User: I want to learn what makes a nanobody better against one target, a PadR N-terminal domain-containing transcription regulator from Bacillota. I have two sequences, each numbered sequentially from its first residue.
Target: MPREQFQNLTEPMYYILISLIEERCGVDIMASVEEISKGRVKVGPGTLYALLGRFEKEGIIRETEVVGRKRSYIITNKGLEILKDEYNRLILLVEDGKSFLGGYNNGIGK
Starting nanobody: QVQLVESGGGLVQPGRSLRLSCAASGYDGTFNSHAWYRQAPGKQRELVASIILDSWINYADSVKGRFTISRDNGKNTVYLQMNSLKPEDTAVYYCNVGLGKYWGQGTQVTVSS

Predicted starting complex, target first:
Amino acid sequence: MPREQFQNLTEPMYYILISLIEERCGVDIMASVEEISKGRVKVGPGTLYALLGRFEKEGIIRETEVVGRKRSYIITNKGLEILKDEYNRLILLVEDGKSFLGGYNNGIGK
Amino acid sequence: QVQLVESGGGLVQPGRSLRLSCAASGYDGTFNSHAWYRQAPGKQRELVASIILDSWINYADSVKGRFTISRDNGKNTVYLQMNSLKPEDTAVYYCNVGLGKYWGQGTQVTVSS
Repeated sequence: MPREQFQNLTEPMYYILISLIEERCGVDIMASVEEISKGRVKVGPGTLYALLGRFEKEGIIRETEVVGRKRSYIITNKGLEILKDEYNRLILLVEDGKSFLGGYNNGIGK
Repeated sequence: QVQLVESGGGLVQPGRSLRLSCAASGYDGTFNSHAWYRQAPGKQRELVASIILDSWINYADSVKGRFTISRDNGKNTVYLQMNSLKPEDTAVYYCNVGLGKYWGQGTQVTVSS
């Protein structure tokens, strides 16, 4: 859905795009997502290639030259703008919640 | 294979400027991500500035307004213009490309009277 494409990134989509700031093949993307997220996010091959296909169709990533039998991908300028917007959105969510939920953590010590 | 060469470090008085450069060679493509880190004696390495392509730039709070990161389009070279240097900027400055993949050997910056 085109309108849904321009909404928020899911957590796997976020980490996949971060991993593609530099060129990577599919196996390396999965390893990078797990490493960046410190094990919290793991993306299997089926989910990965479905998302890569969607990202490619929407111009968010592009396939680079194939070396051997491995297809590699990299983020586009469009993809980087989407990633930057999501990063800033997450900062705003944290800041908005801070006045209400940050005190909740301190409330344990009250 | 991939070699990163930093230059531009040295000893300067407070308030002066230095310009660091880092050139990457031995890589067939172009890195999208470039960064400068620094490490002062007895402290952990910290991010100073980063740039992704030409559009996503970040600075440590301690250097905002004084330092400027830039890169040469298509040349795998990143620069750090350091103005209004303070003694607290004394450190070894490291070039990083490829989101932590490759690191330079470091260049010493010393700010002292």
Where does the nanobody sit?

Model: On a mostly greasy patch of the target: I18, S19, I21, N77, L80, L83, K84 and Y87 in helices, I74 and I75 in strands, and E22, R24 and T76 in loops. In CDR1, the binder's N32 hydrogen-bonds through its side chain to the backbone of the target's I21, and the backbones of N32 and S33 bond to E22. In CDR2, I52 packs against I21 and L80, L53 against L80, and W56 against L80, L83, K84 and Y87, while the backbone of S55 bonds to K84. In CDR3, L99 packs against I21 and E22. Contacts and verdicts alike are a structure prediction model's reading of the interface, not laboratory results.

User: Take W56N first. What does that edit do?

Model: W56 lies across the target's L80, L83, K84 and Y87. The edit is strongly disfavored by the calculation, so the parent sequence stays as it is. The model finds no reliable placement for N56, so there are no new contacts to read. A likely reason is that asparagine is too small and polar to replace tryptophan's broad greasy surface.

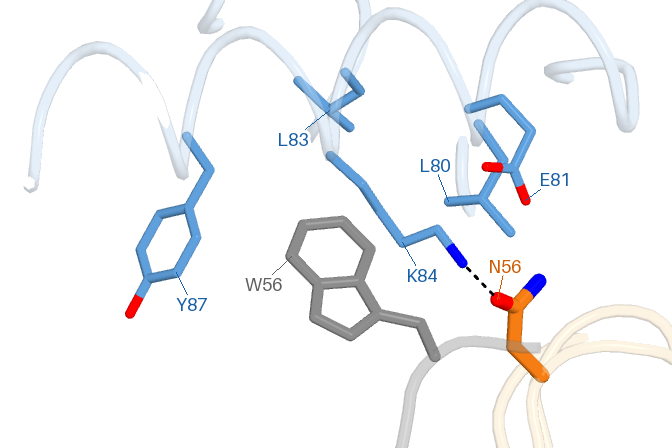
Close-up of W56N, with the old side chain gray, the new one orange, and target residues including L80, L83, K84 and Y87 blue. These views use one predicted model apiece and draw its polar contacts as dashes; only those that persist from model to model count as bonds in the text.

User: What about a different aromatic there, in the design W56F/L99V?

Model: W56 has the contacts just described, and L99 packs against the target's I21 and E22. The calculation disfavors this pair, and the parent sequence is kept. Neither new residue gets a dependable pose. Both side chains are smaller than the ones they replace, which may cost greasy contact, but the two effects can't be separated.

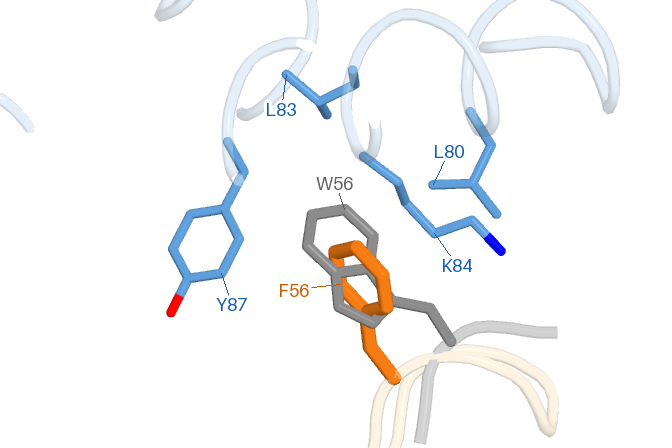
Close-up of W56F beside the target's L80, L83, K84 and Y87.

User: Next is N32K/W56D/G98H. How does it fare?

Model: N32 bonds to I21 and E22, W56 covers its helical patch, and G98 only grazes the target's E22. Together the edits are strongly disfavored by the calculation, and none is carried forward. The predicted interface is too uncertain to show what K32, D56 or H98 touches. D56 could in principle attract the target's K84, but it gives up tryptophan's greasy bulk, which probably matters more.

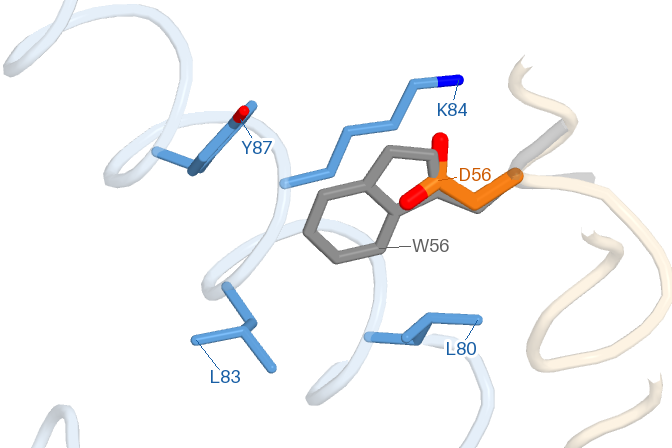
Close-up of W56D, laid onto the parent sequence's pose, near the target's L80, L83, K84 and Y87.

User: And N32K with L99I?

Model: The old residues are N32, bonded to I21 and E22, and L99, packed on the same two target residues. This design is neither favored nor disfavored by the calculation, and the parent sequence doesn't change. K32 keeps the backbone bond to E22 and packs against E22 and I74, but loses the side-chain bond to I21. I99 packs on I21 alone, and the binder's K101 now sits near the target's R24, a like charge. Perhaps lysine's attraction to acidic E22 offsets those losses.

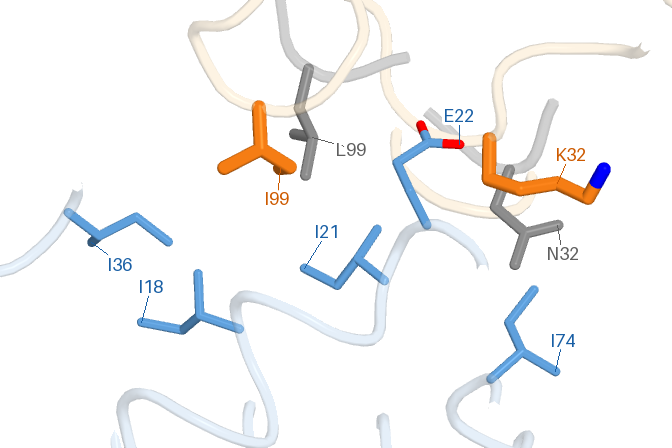
Close-up of N32K and L99I, with the target's I18, I21, E22 and I74 among the residues drawn.

User: Now D28G/N32R/S33Q, all in CDR1.

Model: D28 has no steady contact with the target, N32 bonds to I21 and E22, and the backbone of S33 bonds to E22. The design is favored by the calculation, so G28, R32 and Q33 all join the parent sequence. The side chain of R32 bonds to the backbones of I21 and I75 and packs against I21 and I74; the backbone bonds to E22 remain at both positions. L99 also gains packing on S19, while L53 loses its packing on L80. Arginine's length and positive charge plausibly suit this spot beside E22, though the gain belongs to the three edits together.

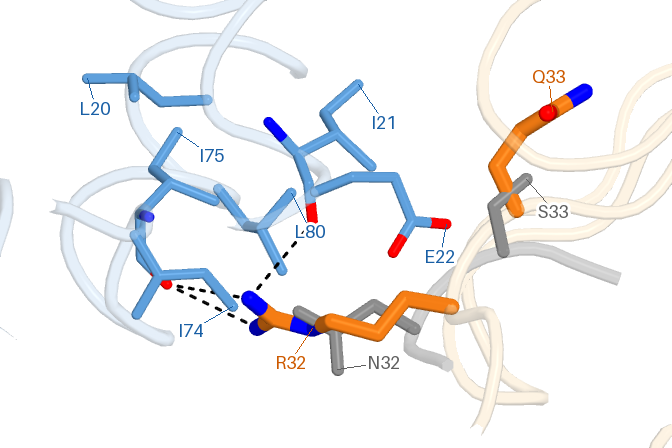
Close-up of N32R and S33Q near the target's I21, E22, I74 and I75.

User: From there, what does G98Y/L99R do?

Model: G98 skims the target's E22 and R24, and L99 packs on S19, I21 and E22. The calculation disfavors the pair, and G98 and L99 stay. Y98 does gain contacts, packing on E22 and R24 and hydrogen-bonding to R24, and Q33 now packs on I21 and E22. R99, however, has no steady contact. Swapping a greasy side chain for a charged one next to I21 is the likely cost.

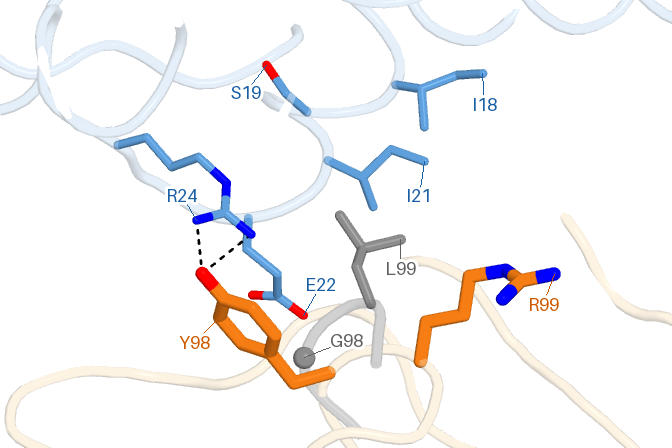
Close-up of L99R and G98Y, with the target's S19, I21, E22 and R24 among the residues drawn.

User: Then F31L, on its own?

Model: F31 only brushes the target's E22. The calculation sees no real difference, and F31 remains in the parent sequence. L31 brushes E22 in the same way, so the edit probably has little contact to gain or lose.

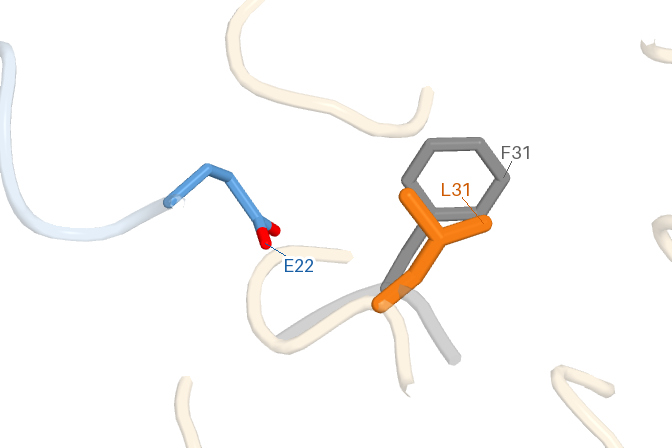
Close-up of F31L beside the target's E22.

User: How about R32S/L53I/L99F?

Model: R32 bonds to I21, I75 and E22 and packs on I21 and I74; L53 grazes L80; L99 packs on S19, I21 and E22. The trio is strongly disfavored by the calculation, and the parent sequence holds. S32 keeps its bonds to I21 and E22 but loses I75 and I74. I53 gains packing on I75, and F99 keeps I21 and E22 but not S19. So much contact survives that the listed changes don't fully explain the size of the drop.

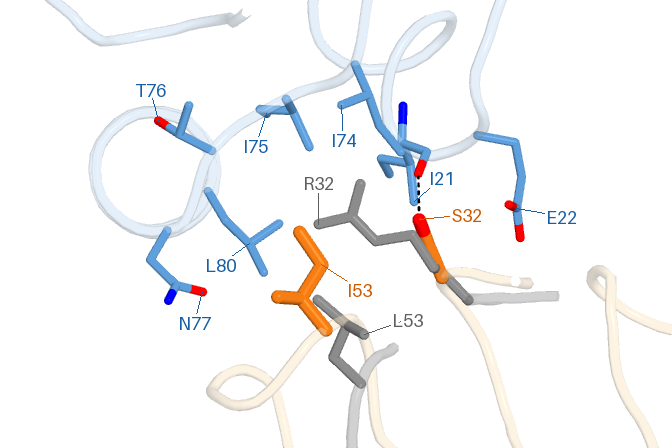
Close-up of R32S and L53I near target residues including I21, I74, I75 and L80.

User: What does T30S change?

Model: T30 makes only a fleeting contact with the target's E22. The edit is neither favored nor disfavored, and T30 is retained. S30 has no steady contact, while neighboring F31 now packs on E22. Serine is just slightly smaller than threonine, so a small effect at the rim is unsurprising.

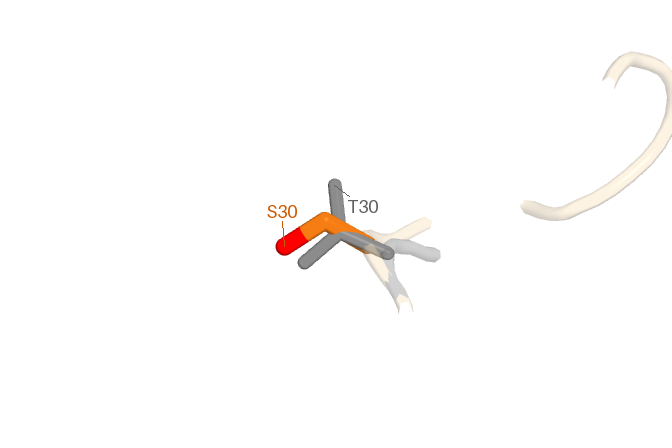
Close-up of T30S, where no target residue is close enough to be drawn.

User: Now I52M/W56E/G98K.

Model: I52 packs on the target's I21, W56 on L80, L83, K84 and Y87, and G98 lightly meets E22 and R24. This design is strongly disfavored by the calculation, and all three old residues stay. No trustworthy pose emerges for the new ones. As with W56D, an acid near K84 probably can't make up for the lost greasy surface, though three edits share the blame.

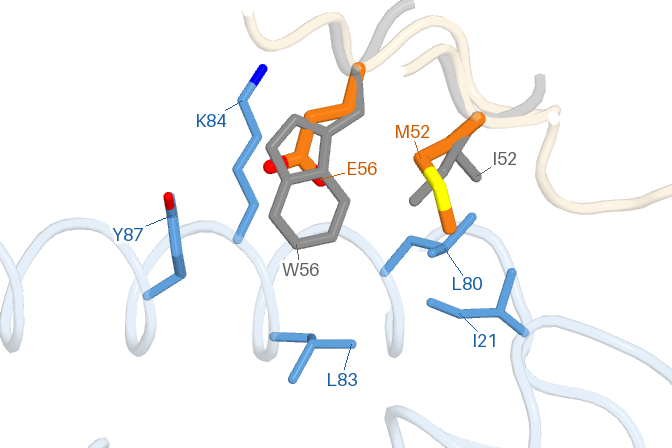
Close-up of W56E and I52M, laid onto the parent sequence's pose, near the target's I21, L80, L83, K84 and Y87.

User: And N58I, a single edit in CDR2?

Model: N58 just reaches the target's Y87. The calculation favors this edit, and I58 enters the parent sequence. I58 packs properly on Y87. The likely reason is that a greasy side chain suits an aromatic ring better than a polar one does. Because the edit stands alone, the predicted gain is its own.

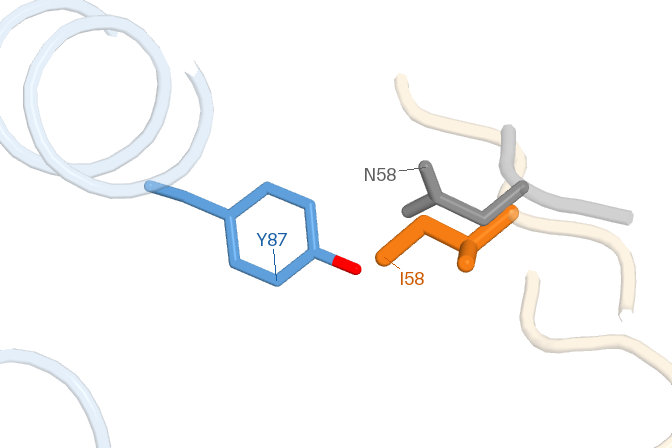
Close-up of N58I beside the target's Y87.

User: Next, F31K/R32E/W56Y.

Model: F31 now packs on E22, R32 bonds to I21, I75 and E22 and packs on I21 and I74, and W56 spans its usual four residues. Strongly disfavored is the verdict, and the parent sequence is unchanged. The model can't place the new side chains with confidence. E32 would put a negative charge near the target's acidic E22, and tyrosine is smaller than tryptophan; either could hurt.

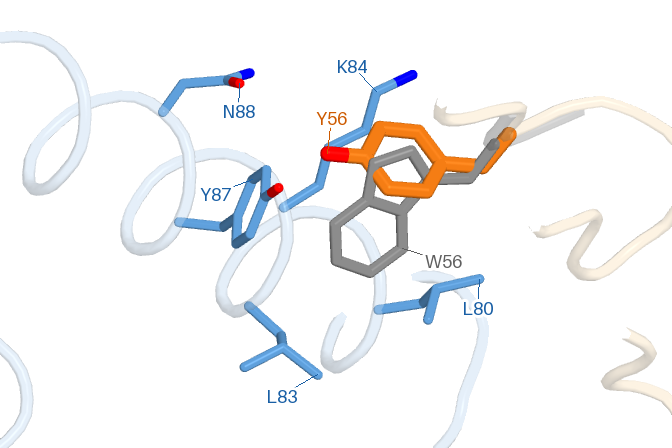
Close-up of W56Y, laid onto the parent sequence's pose, with the target's L80, L83, K84 and Y87 among the residues drawn.

User: What of R32W/I58L/L99N?

Model: R32 has the contacts just listed, I58 packs on Y87, and L99 packs on S19, I21 and E22. The calculation strongly disfavors the combination, and none of it is kept. W32 retains the backbone bond to E22 and packs on I74 and I75, but loses its side-chain bonds. L58 still packs on Y87. N99 bonds to the backbone of I18 and packs on E22, but leaves S19 and I21. Polar asparagine is probably a poor match for that greasy contact.

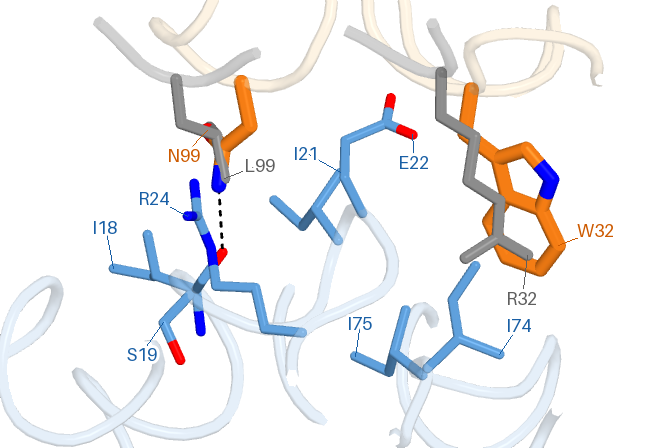
Close-up of R32W and L99N near target residues including I18, I21, E22, I74 and I75.

User: And R32N/Q33S/I58N?

Model: R32 bonds to I21, I75 and E22 and packs on I21 and I74, the backbone of Q33 bonds to E22, and I58 packs on Y87. The design is disfavored by the calculation, so R32, Q33 and I58 stay. N32 keeps its I21 and E22 contacts but loses I75 and I74, and S33 keeps its backbone bond. N58 has no steady contact. L53 gains packing on L80, while L99 loses E22. Losing the greasy contact with Y87 probably contributes, in line with N58I alone.

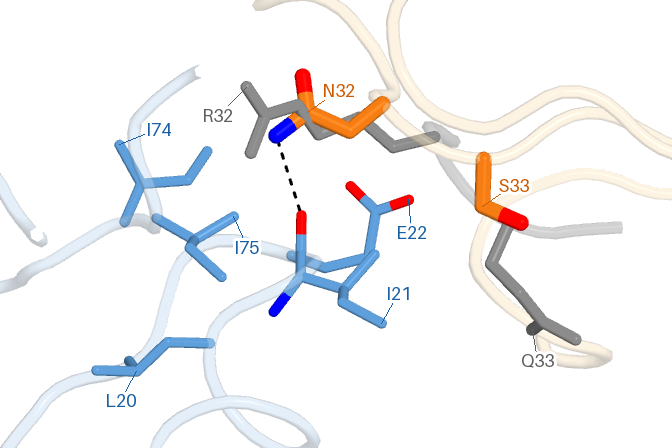
Close-up of R32N and Q33S near the target's I21, E22, I74 and I75.

User: Then I52R/G98P/L99R?

Model: I52 packs on the target's I21 and L80, the backbone of G98 bonds to R24, and L99 packs on S19, I21 and E22. The calculation strongly disfavors this one, and the parent sequence stands. No new contacts can be read with confidence. Two arginines replacing greasy residues, with the target's own R24 nearby, is a plausible cause.

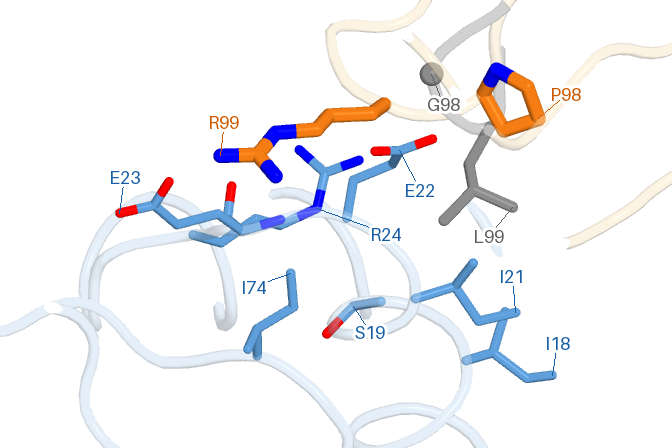
Close-up of L99R and G98P, laid onto the parent sequence's pose, with the target's S19, I21, E22 and R24 among the residues drawn.

User: What about R32N/L53M?

Model: R32 has its bonds to I21, I75 and E22 and its packing on I21 and I74, while L53 only grazes N77 and L80. The pair is favored by the calculation, and N32 and M53 enter the parent sequence. N32 still bonds to I21 and E22 and packs on I21, but gives up I75 and I74. M53 packs on I75 and L80. Methionine's long, greasy side chain may make up for what arginine leaves behind, though neither edit is tested alone.

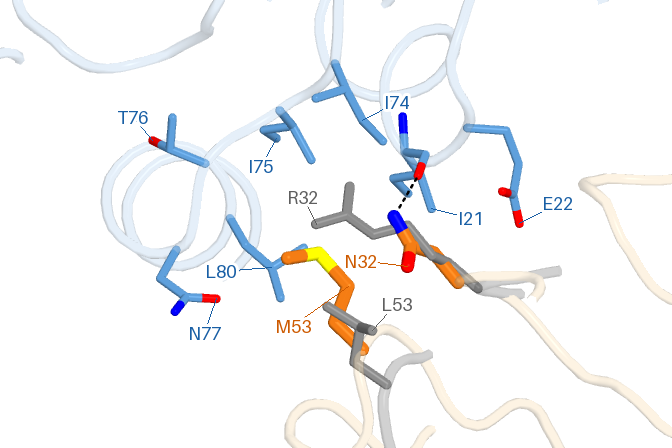
Close-up of R32N and L53M, with the target's I21, E22, I74, I75 and L80 among the residues drawn.

User: Which sequence is best overall?

Model: This last parent sequence is, and the calculation strongly favors it over the start. It differs by D28G, S33Q, L53M and N58I; position 32 is asparagine again.
Final nanobody: QVQLVESGGGLVQPGRSLRLSCAASGYGGTFNQHAWYRQAPGKQRELVASIIMDSWIIYADSVKGRFTISRDNGKNTVYLQMNSLKPEDTAVYYCNVGLGKYWGQGTQVTVSS

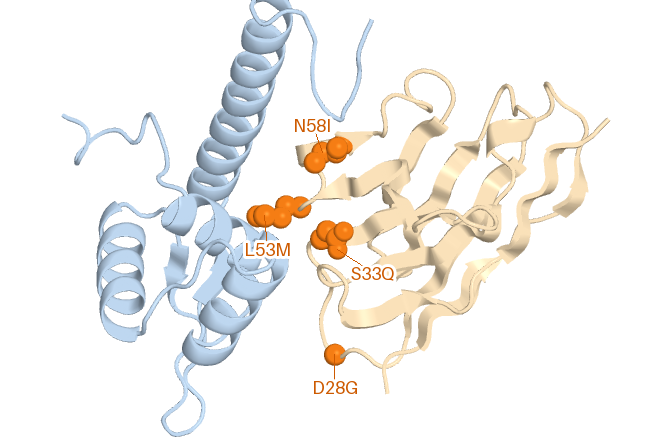
The whole final complex, target pale blue and binder pale orange, with the side chains that differ from the start as orange spheres.

User: So what does this target want from a binder?

Model: Above all, the predictions favor a large, greasy aromatic at 56, over the target's L80, L83, K84 and Y87. Every design that replaces W56 is disfavored, though only W56N shows it in isolation.

At 58, they favor a greasy residue against Y87; isoleucine beats asparagine on its own. At 53, methionine reaching I75 and L80 looks promising, but only as part of a pair.

At 99, a medium-sized greasy residue is the safest choice. Leucine serves throughout and isoleucine is tolerated alongside N32K, while designs with arginine, asparagine, phenylalanine or valine there all lose, always with other edits. I52 and G98 are also best left alone, since every design changing them is disfavored, again never singly.

At 32, what seems to matter is bonding to I21 and E22. Asparagine and arginine both appear in favored designs, and lysine can break even. An acid beside E22 is best avoided, though that rests on chemistry and one mixed design. At 33, glutamine arrives in a favored group, with its own share unknown. Positions 30 and 31, at the edge, tolerate T30S and F31L with little change.